A binder for this site has to cover exposed hydrophobic side chains on helices and strands while satisfying the histidines and acidic groups scattered among them. Burying a greasy surface pays, but burying a polar group without a partner costs energy.

The target is a sequence annotated as a membrane-bound proton-translocating pyrophosphatase from Oceanicaulis, possibly a single domain of it, and the binder is a nanobody. All structures and binding effects here are computed, not measured.

Target: MREFGEDETCPRNVDVPSIVVPVESHHYLYGYAFVTPRICLARGVSETRFIERLHFMVDVMVRSAHRHPFHMDDQGVIDREATREVLLSALGEVVDPAQIERLDLLGSDIRPMN

Starting nanobody: QVQLQESGGGLVQAGGSLRLSCAAAGRTSSIQIMGWFRQAPGKEREFVGTMVWSSGKTYYADSVKGRFIISRDNAKNTVYLQMNSLKPEDTAVYYCAATAVDLRSGSSYLYWGQGTQVTVSS

The two are predicted to dock like this:
Amino acid sequence: MREFGEDETCPRNVDVPSIVVPVESHHYLYGYAFVTPRICLARGVSETRFIERLHFMVDVMVRSAHRHPFHMDDQGVIDREATREVLLSALGEVVDPAQIERLDLLGSDIRPMN
Amino acid sequence: QVQLQESGGGLVQAGGSLRLSCAAAGRTSSIQIMGWFRQAPGKEREFVGTMVWSSGKTYYADSVKGRFIISRDNAKNTVYLQMNSLKPEDTAVYYCAATAVDLRSGSSYLYWGQGTQVTVSS
């Protein structure tokens, strides 16, 4: 569900593998979200130099998501802004946050525990 | 849980070619990214290139772009580094690296091979 308009607004992006993050609802584990992060690079940032850190970026995002599970709202929808903020904060541990123009979250499928 | 073994290093004359292999064993289905780093004596380890496993997309350091090619054999869980037009400054120990994510637990690990020496004589 990520095709419409996204490449046009993010011409310089980094292909990040999908990650699985826990989702909480009403103080208990509801299930897992399959999230495909797309990192849009700020002007002047070298894609090659940025991608040198990809191994560490995936590691830190996964670890952070498991310490700070995502929250599902009353409508059964993941709070995308809170999720984006958790992942951006994690990325800041391994890259300069100024190098990231935007983080988009694509194809967020939720799989219940059962 | 993932073991990486490099091979294919050796001595080669400037302008020559060499192909490195990195075979992965263990819980290889968890691998998300595989790639190559290198370290010359007295220098810090530097990025050479990597492949995102799901898409096959590759990225290279500027110093090797156009000369080095990363490819894979999914059936053997093996990544290759084809090094062409080799220069003396390419002399280094080349390390394979893999980022693996256990999707059930969400744990993530960075694994390194033991390295293989590449020496380019002038």

Numbering runs sequentially along each chain rather than by an antibody scheme. Every swap is made in the nanobody, on the current lead, meaning the best design so far.

Trial 1. In CDR3, T99 hydrogen-bonds to target H55 and rests against it and target V58. Does T99->A improve predicted binding?

Prediction: No, it makes binding worse, and no reliable pose emerges. Alanine lacks threonine's hydroxyl and methyl branch, so it probably sacrifices both polar and packing contact.

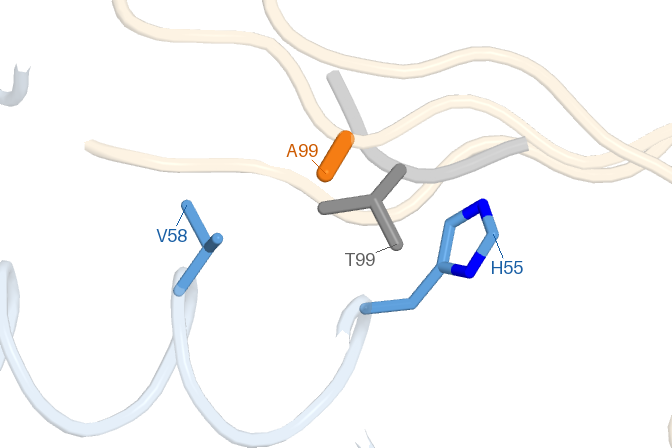
T99->A near target H55 and V58, with the old side chain gray, the new one orange and target residues blue. Throughout, dashed lines are the polar contacts of just the one model drawn; the discussion ignores those that don't recur across predictions.

Trial 2. Y109 in CDR3 only grazes target D59. Would one anticipate the Y109->L variant to bind less well than the current lead?

Prediction: No; one would anticipate better binding, and the swap is kept. Leucine merely brushes target D59 and R63, but framework F37 gains packing on target F56, and L110 on target D59. Hydrogen bonds from T99 and S108 disappear, so the benefit may come from resettled packing nearby.

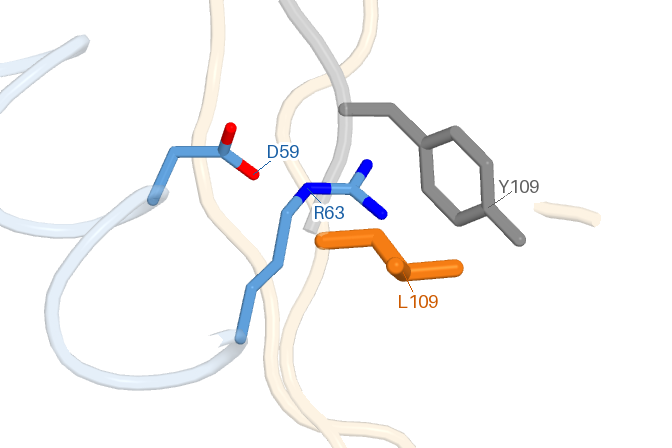
Y109->L near target D59 and R63.

Trial 3. In CDR3, S105 makes a backbone hydrogen bond to target Y32, and S108 lies against target V62. Is the variant with S105->L and S108->T predicted to bind more strongly?

Prediction: Yes, it appears to, and both swaps carry forward. L105 just reaches target H66, while T108 hydrogen-bonds to the backbone of target V20. K57 gains a salt bridge to target E47, and T99 recovers its bond to target H55. These polar pairings may explain the gain, but neither swap can be credited alone.

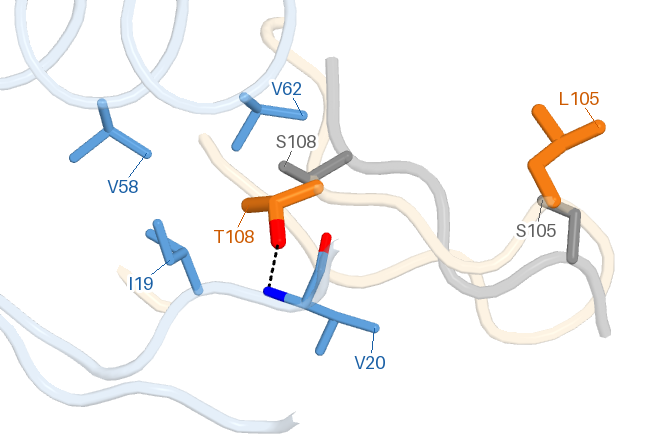
S108->T and S105->L, with target I19, V20, V58 and V62.

Trial 4. G35 in CDR1 lightly touches target H55, while Y59 in CDR2 hydrogen-bonds to target E47 and packs against it and target I51. What is the predicted net effect of G35->W with Y59->M?

Prediction: A large loss in binding, with no dependable pose. Tryptophan adds considerable bulk, and methionine lacks tyrosine's ring and hydroxyl; either could be responsible.

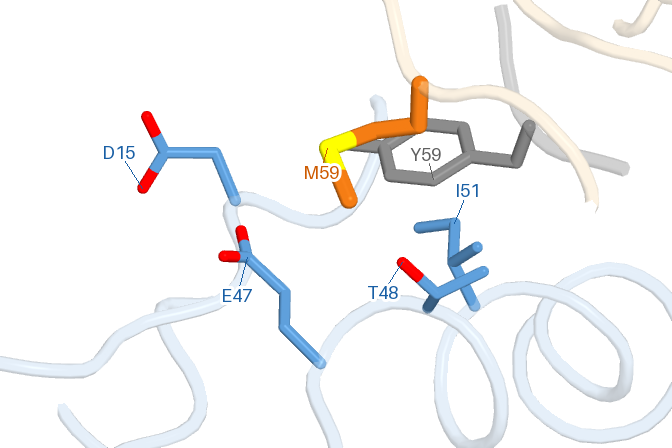
Y59->M, one of the paired swaps, near target D15, E47, T48 and I51.

Trial 5. Y59 holds target E47 and I51, and S107 in CDR3 hydrogen-bonds to target H66. Would Y59->R with S107->R tighten or loosen the modelled grip?

Prediction: Loosen it greatly, leaving the pose uncertain. Arginine can pair with glutamate, but these long, charged side chains may fit poorly where a ring and a small hydroxyl sit in the lead.

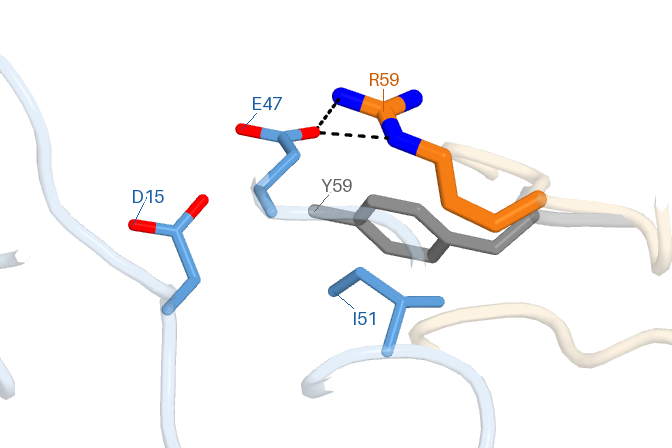
Y59->R, one of the paired swaps, near target D15, E47 and I51.

Trial 6. G106 in CDR3 skims target V20, V21, Y32 and H66, beside the bond from S107 to that histidine. Does G106->S with S107->K improve predicted binding?

Prediction: No, it makes binding worse. S106 packs against target Y32 and K107 against target H66, but the hydrogen bonds at 107 and 108 vanish. The added packing apparently fails to compensate.

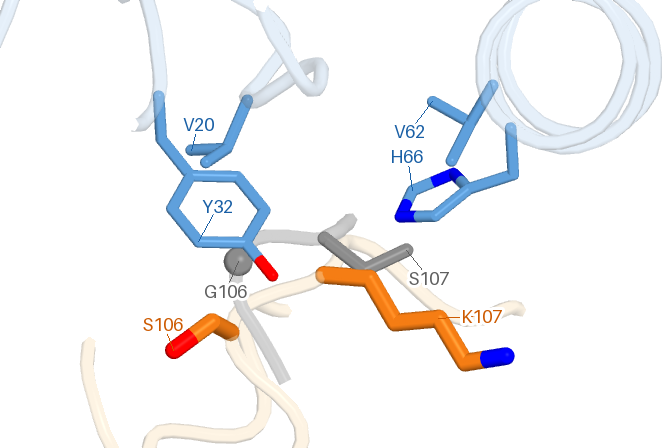
G106->S and S107->K, with target V20, Y32, V62 and H66.

Trial 7. Q32 in CDR1 rests on target P17 and hydrogen-bonds to the backbone of target S18. Would one anticipate the Q32->L variant to bind less well?

Prediction: Yes, weaker binding is anticipated. Leucine still meets the proline but cannot make the backbone bond, and S107 also releases target H66. The amide seems to offer something a hydrocarbon cannot.

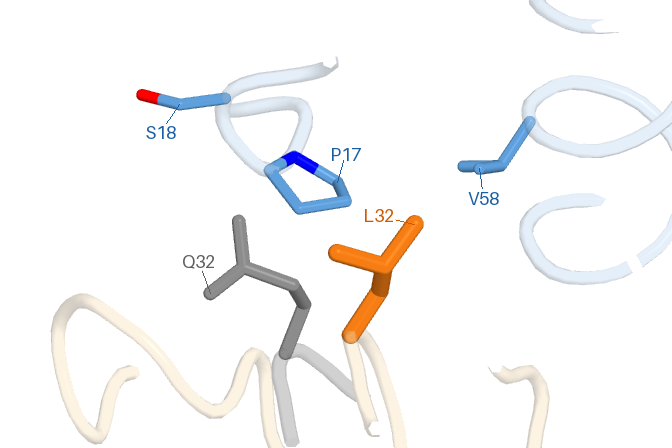
Q32->L near target P17, S18 and V58.

Trial 8. G35 makes only glancing contact with target H55. Is the G35->W variant predicted to bind more strongly?

Prediction: No, it appears to bind more weakly. Tryptophan packs against target L54 and H55, but I33 and T50 lose their contacts with that histidine, and F37 leaves target F56. The new ring probably disrupts more than it adds.

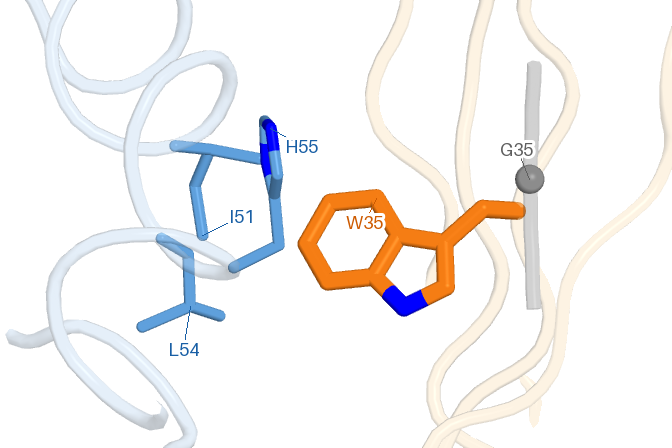
G35->W near target I51, L54 and H55.

Trial 9. Y59 lies across target E47 and I51, hydrogen-bonding to the glutamate. What is the predicted net effect of Y59->Q?

Prediction: A large loss in binding, without a trustworthy pose. Glutamine can donate hydrogen bonds too, which suggests that tyrosine's reach and broad ring matter here.

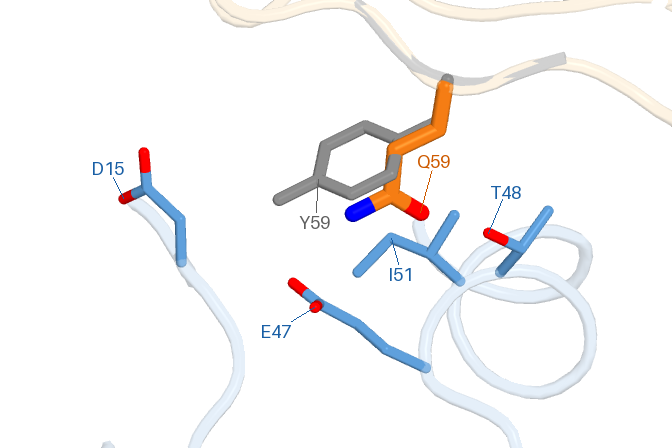
Y59->Q laid onto the earlier design's pose, near target D15, E47, T48 and I51.

Trial 10. S107 hydrogen-bonds to target H66. Would S107->A tighten or loosen the modelled grip?

Prediction: Loosen it. Alanine only brushes target V20 and H66, and a regained bond from K65 to target T48 does not make up the difference. The missing hydroxyl is the likely cause.

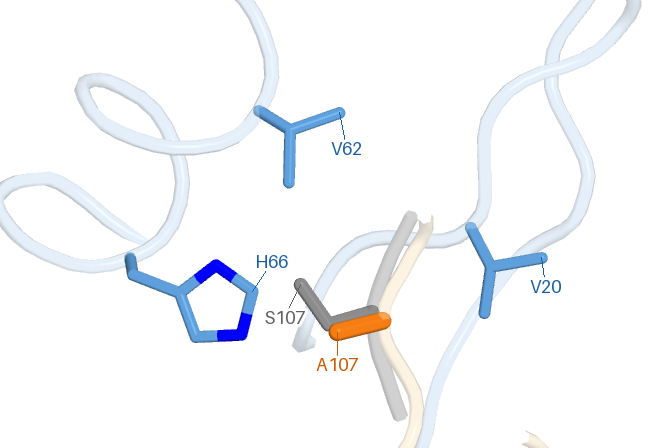
S107->A near target V20, V62 and H66.

Trial 11. G35 sits at the edge of contact with target H55. Does G35->S improve predicted binding?

Prediction: No, it makes binding worse. Serine finds no stable partner and the pose shifts, separating F37, T50 and K57 from target F56, H55 and E47, respectively. Even a small side chain seems to unsettle this spot.

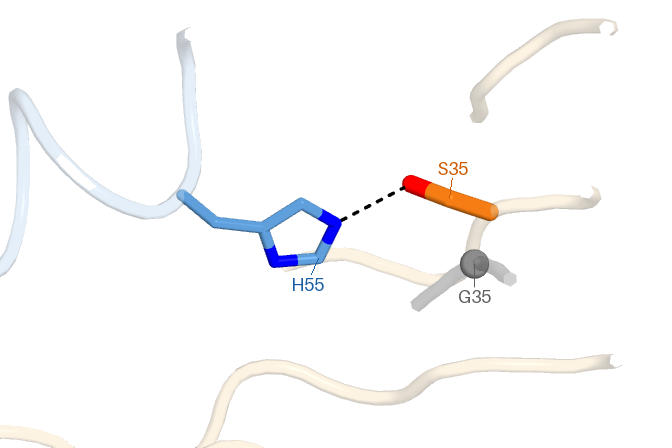
G35->S near target H55.

Trial 12. G35 grazes target H55, and S107 bonds to target H66. Would one anticipate the variant with G35->P and S107->A to bind less well?

Prediction: Yes, much weaker binding is anticipated. Proline makes no lasting target contact, A107 lies against target R63, and F37 and T50 again lose their holds on target F56 and H55. The drop exceeds that for S107->A alone, so proline probably adds to the harm, perhaps by straining the backbone.

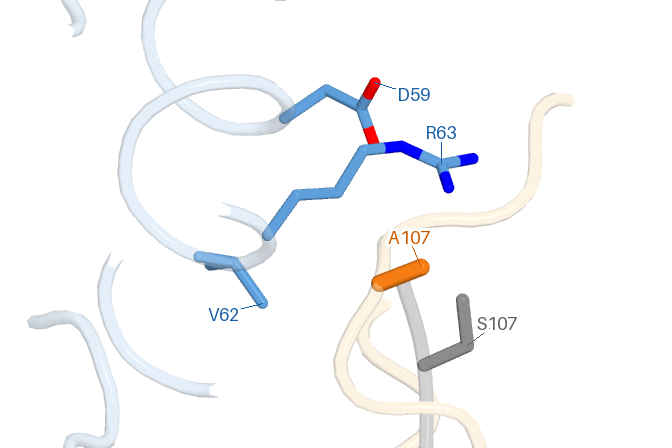
S107->A, with the old binder laid onto the new pose, near target D59, V62 and R63.

Trial 13. Q32 touches target P17 and bonds to the backbone of target S18. Is the Q32->G variant predicted to bind more strongly?

Prediction: No, it appears to bind far more weakly. Glycine hardly reaches the proline, and the hydrogen bonds from S107 and T108 also go. Leucine's smaller penalty suggests that both glutamine's bulk and its amide contribute.

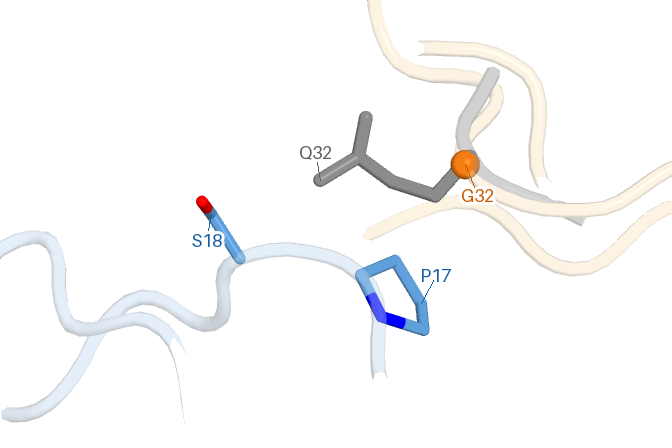
Q32->G near target P17 and S18.

Trial 14. S54 in CDR2 has no persistent contact with the target. What is the predicted net effect of S54->A?

Prediction: A net gain in binding, and this variant becomes the current lead. Alanine makes no steady contact either, though L103 in CDR3 now packs against target F34. The contacts do not explain how the swap helps.

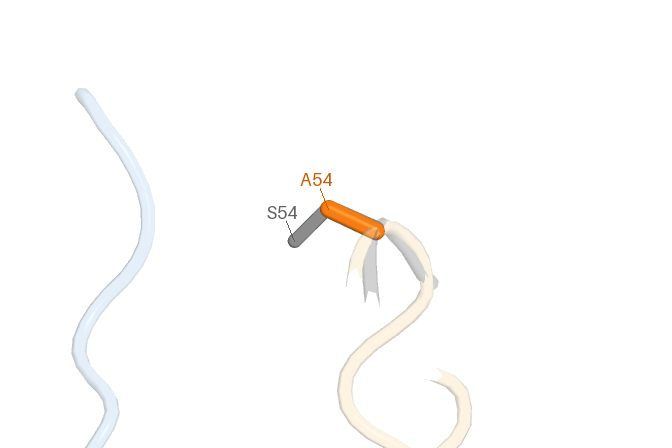
S54->A, with no target residue close enough to be drawn.

Trial 15. G35 skims target H55, and Y59 engages target E47 and I51. Would G35->R with Y59->F tighten or loosen the modelled grip?

Prediction: Loosen it greatly, with no convincing pose. Arginine may crowd position 35, and phenylalanine cannot hydrogen-bond to the glutamate. Since they change together, the value of tyrosine's hydroxyl remains unsettled.

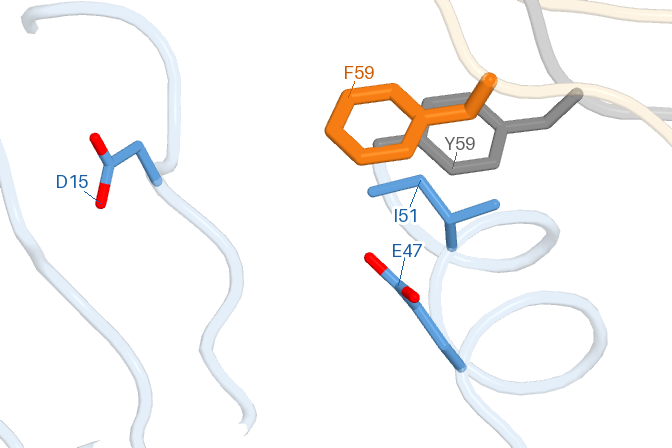
Y59->F, one of the paired swaps, near target D15, E47 and I51.

Trial 16. G106 lightly touches target V20, V21, Y32 and H66. Does G106->S improve predicted binding?

Prediction: No, it makes binding worse. Serine packs against target Y32, and contacts elsewhere hold, so they offer little explanation. The loop may need glycine's backbone freedom.

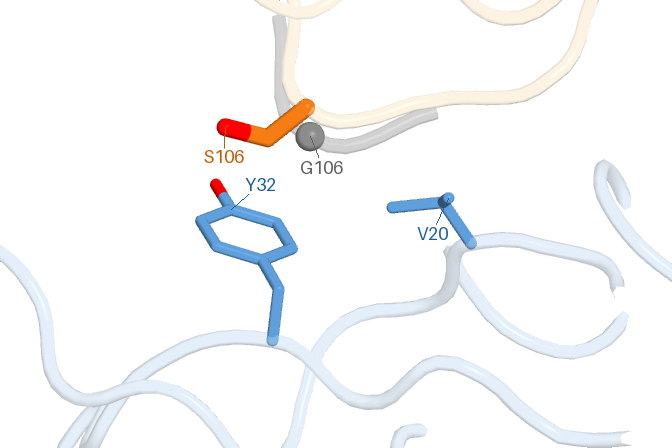
G106->S near target V20 and Y32.

Trial 17. G35 grazes target H55, while G106 skims target V20, V21, Y32 and H66. Would one anticipate the variant with G35->W and G106->S to bind less well?

Prediction: Yes, weaker binding is anticipated. W35 rests on target L54 and H55, and S106 on target H66, but I33, F37 and T50 lose the same contacts as in trial 8. Each swap is unfavorable alone, and pairing them brings no rescue.

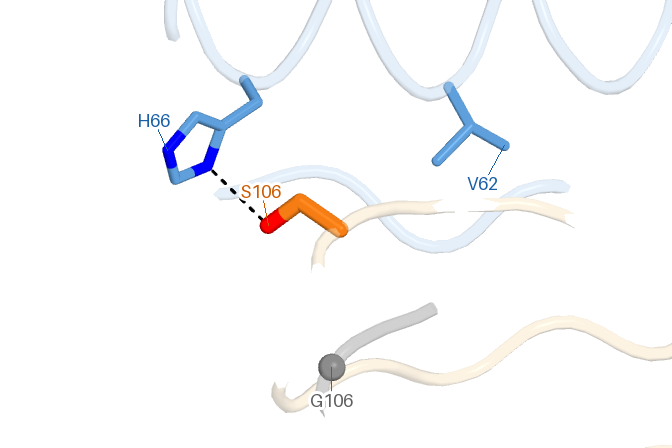
G106->S, with the old binder laid onto the new pose, near target V62 and H66.

The best design overall comes from trial 14 and carries S54->A, S105->L, S108->T and Y109->L. It is predicted to bind far better than the start, with moderate confidence in its interface.

Final nanobody: QVQLQESGGGLVQAGGSLRLSCAAAGRTSSIQIMGWFRQAPGKEREFVGTMVWASGKTYYADSVKGRFIISRDNAKNTVYLQMNSLKPEDTAVYYCAATAVDLRLGSTLLYWGQGTQVTVSS

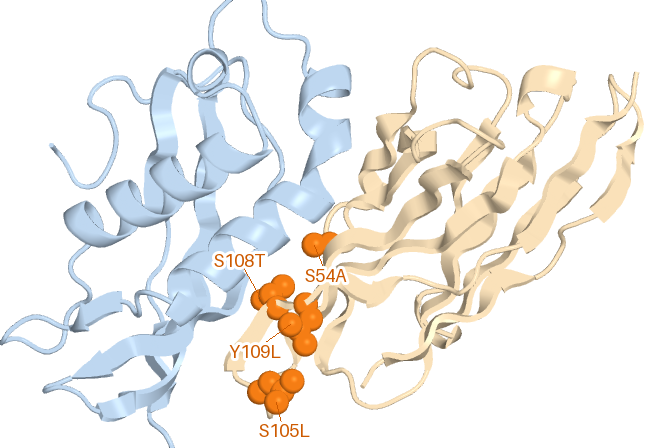
The whole final complex, with the target pale blue, the binder pale orange and side chains that differ from the start as orange spheres.

The predictions favor a binder that surrounds target H55 with hydroxyls from T50 and T99 and nonpolar surface from I33, F37 and L110. Those last two, with W112, also cover target F56. Of this group only T99 is tested directly.

Around that center, they favor tyrosine at binder position 59 against target E47 and I51, with K57 supplying a salt bridge. They also favor glutamine at 32 against target P17, and serine at 107 for target H66. Leucine at 109, alanine at 54, and the L105 and T108 pair are worth keeping, though their benefits are partly indirect or unresolved.

The predictions argue against replacing the glycines at binder positions 35 and 106, giving up the ring at 59, or trading the hydrogen bonds at 32, 99 and 107 for packing alone. A new contact offers little here if it displaces established ones.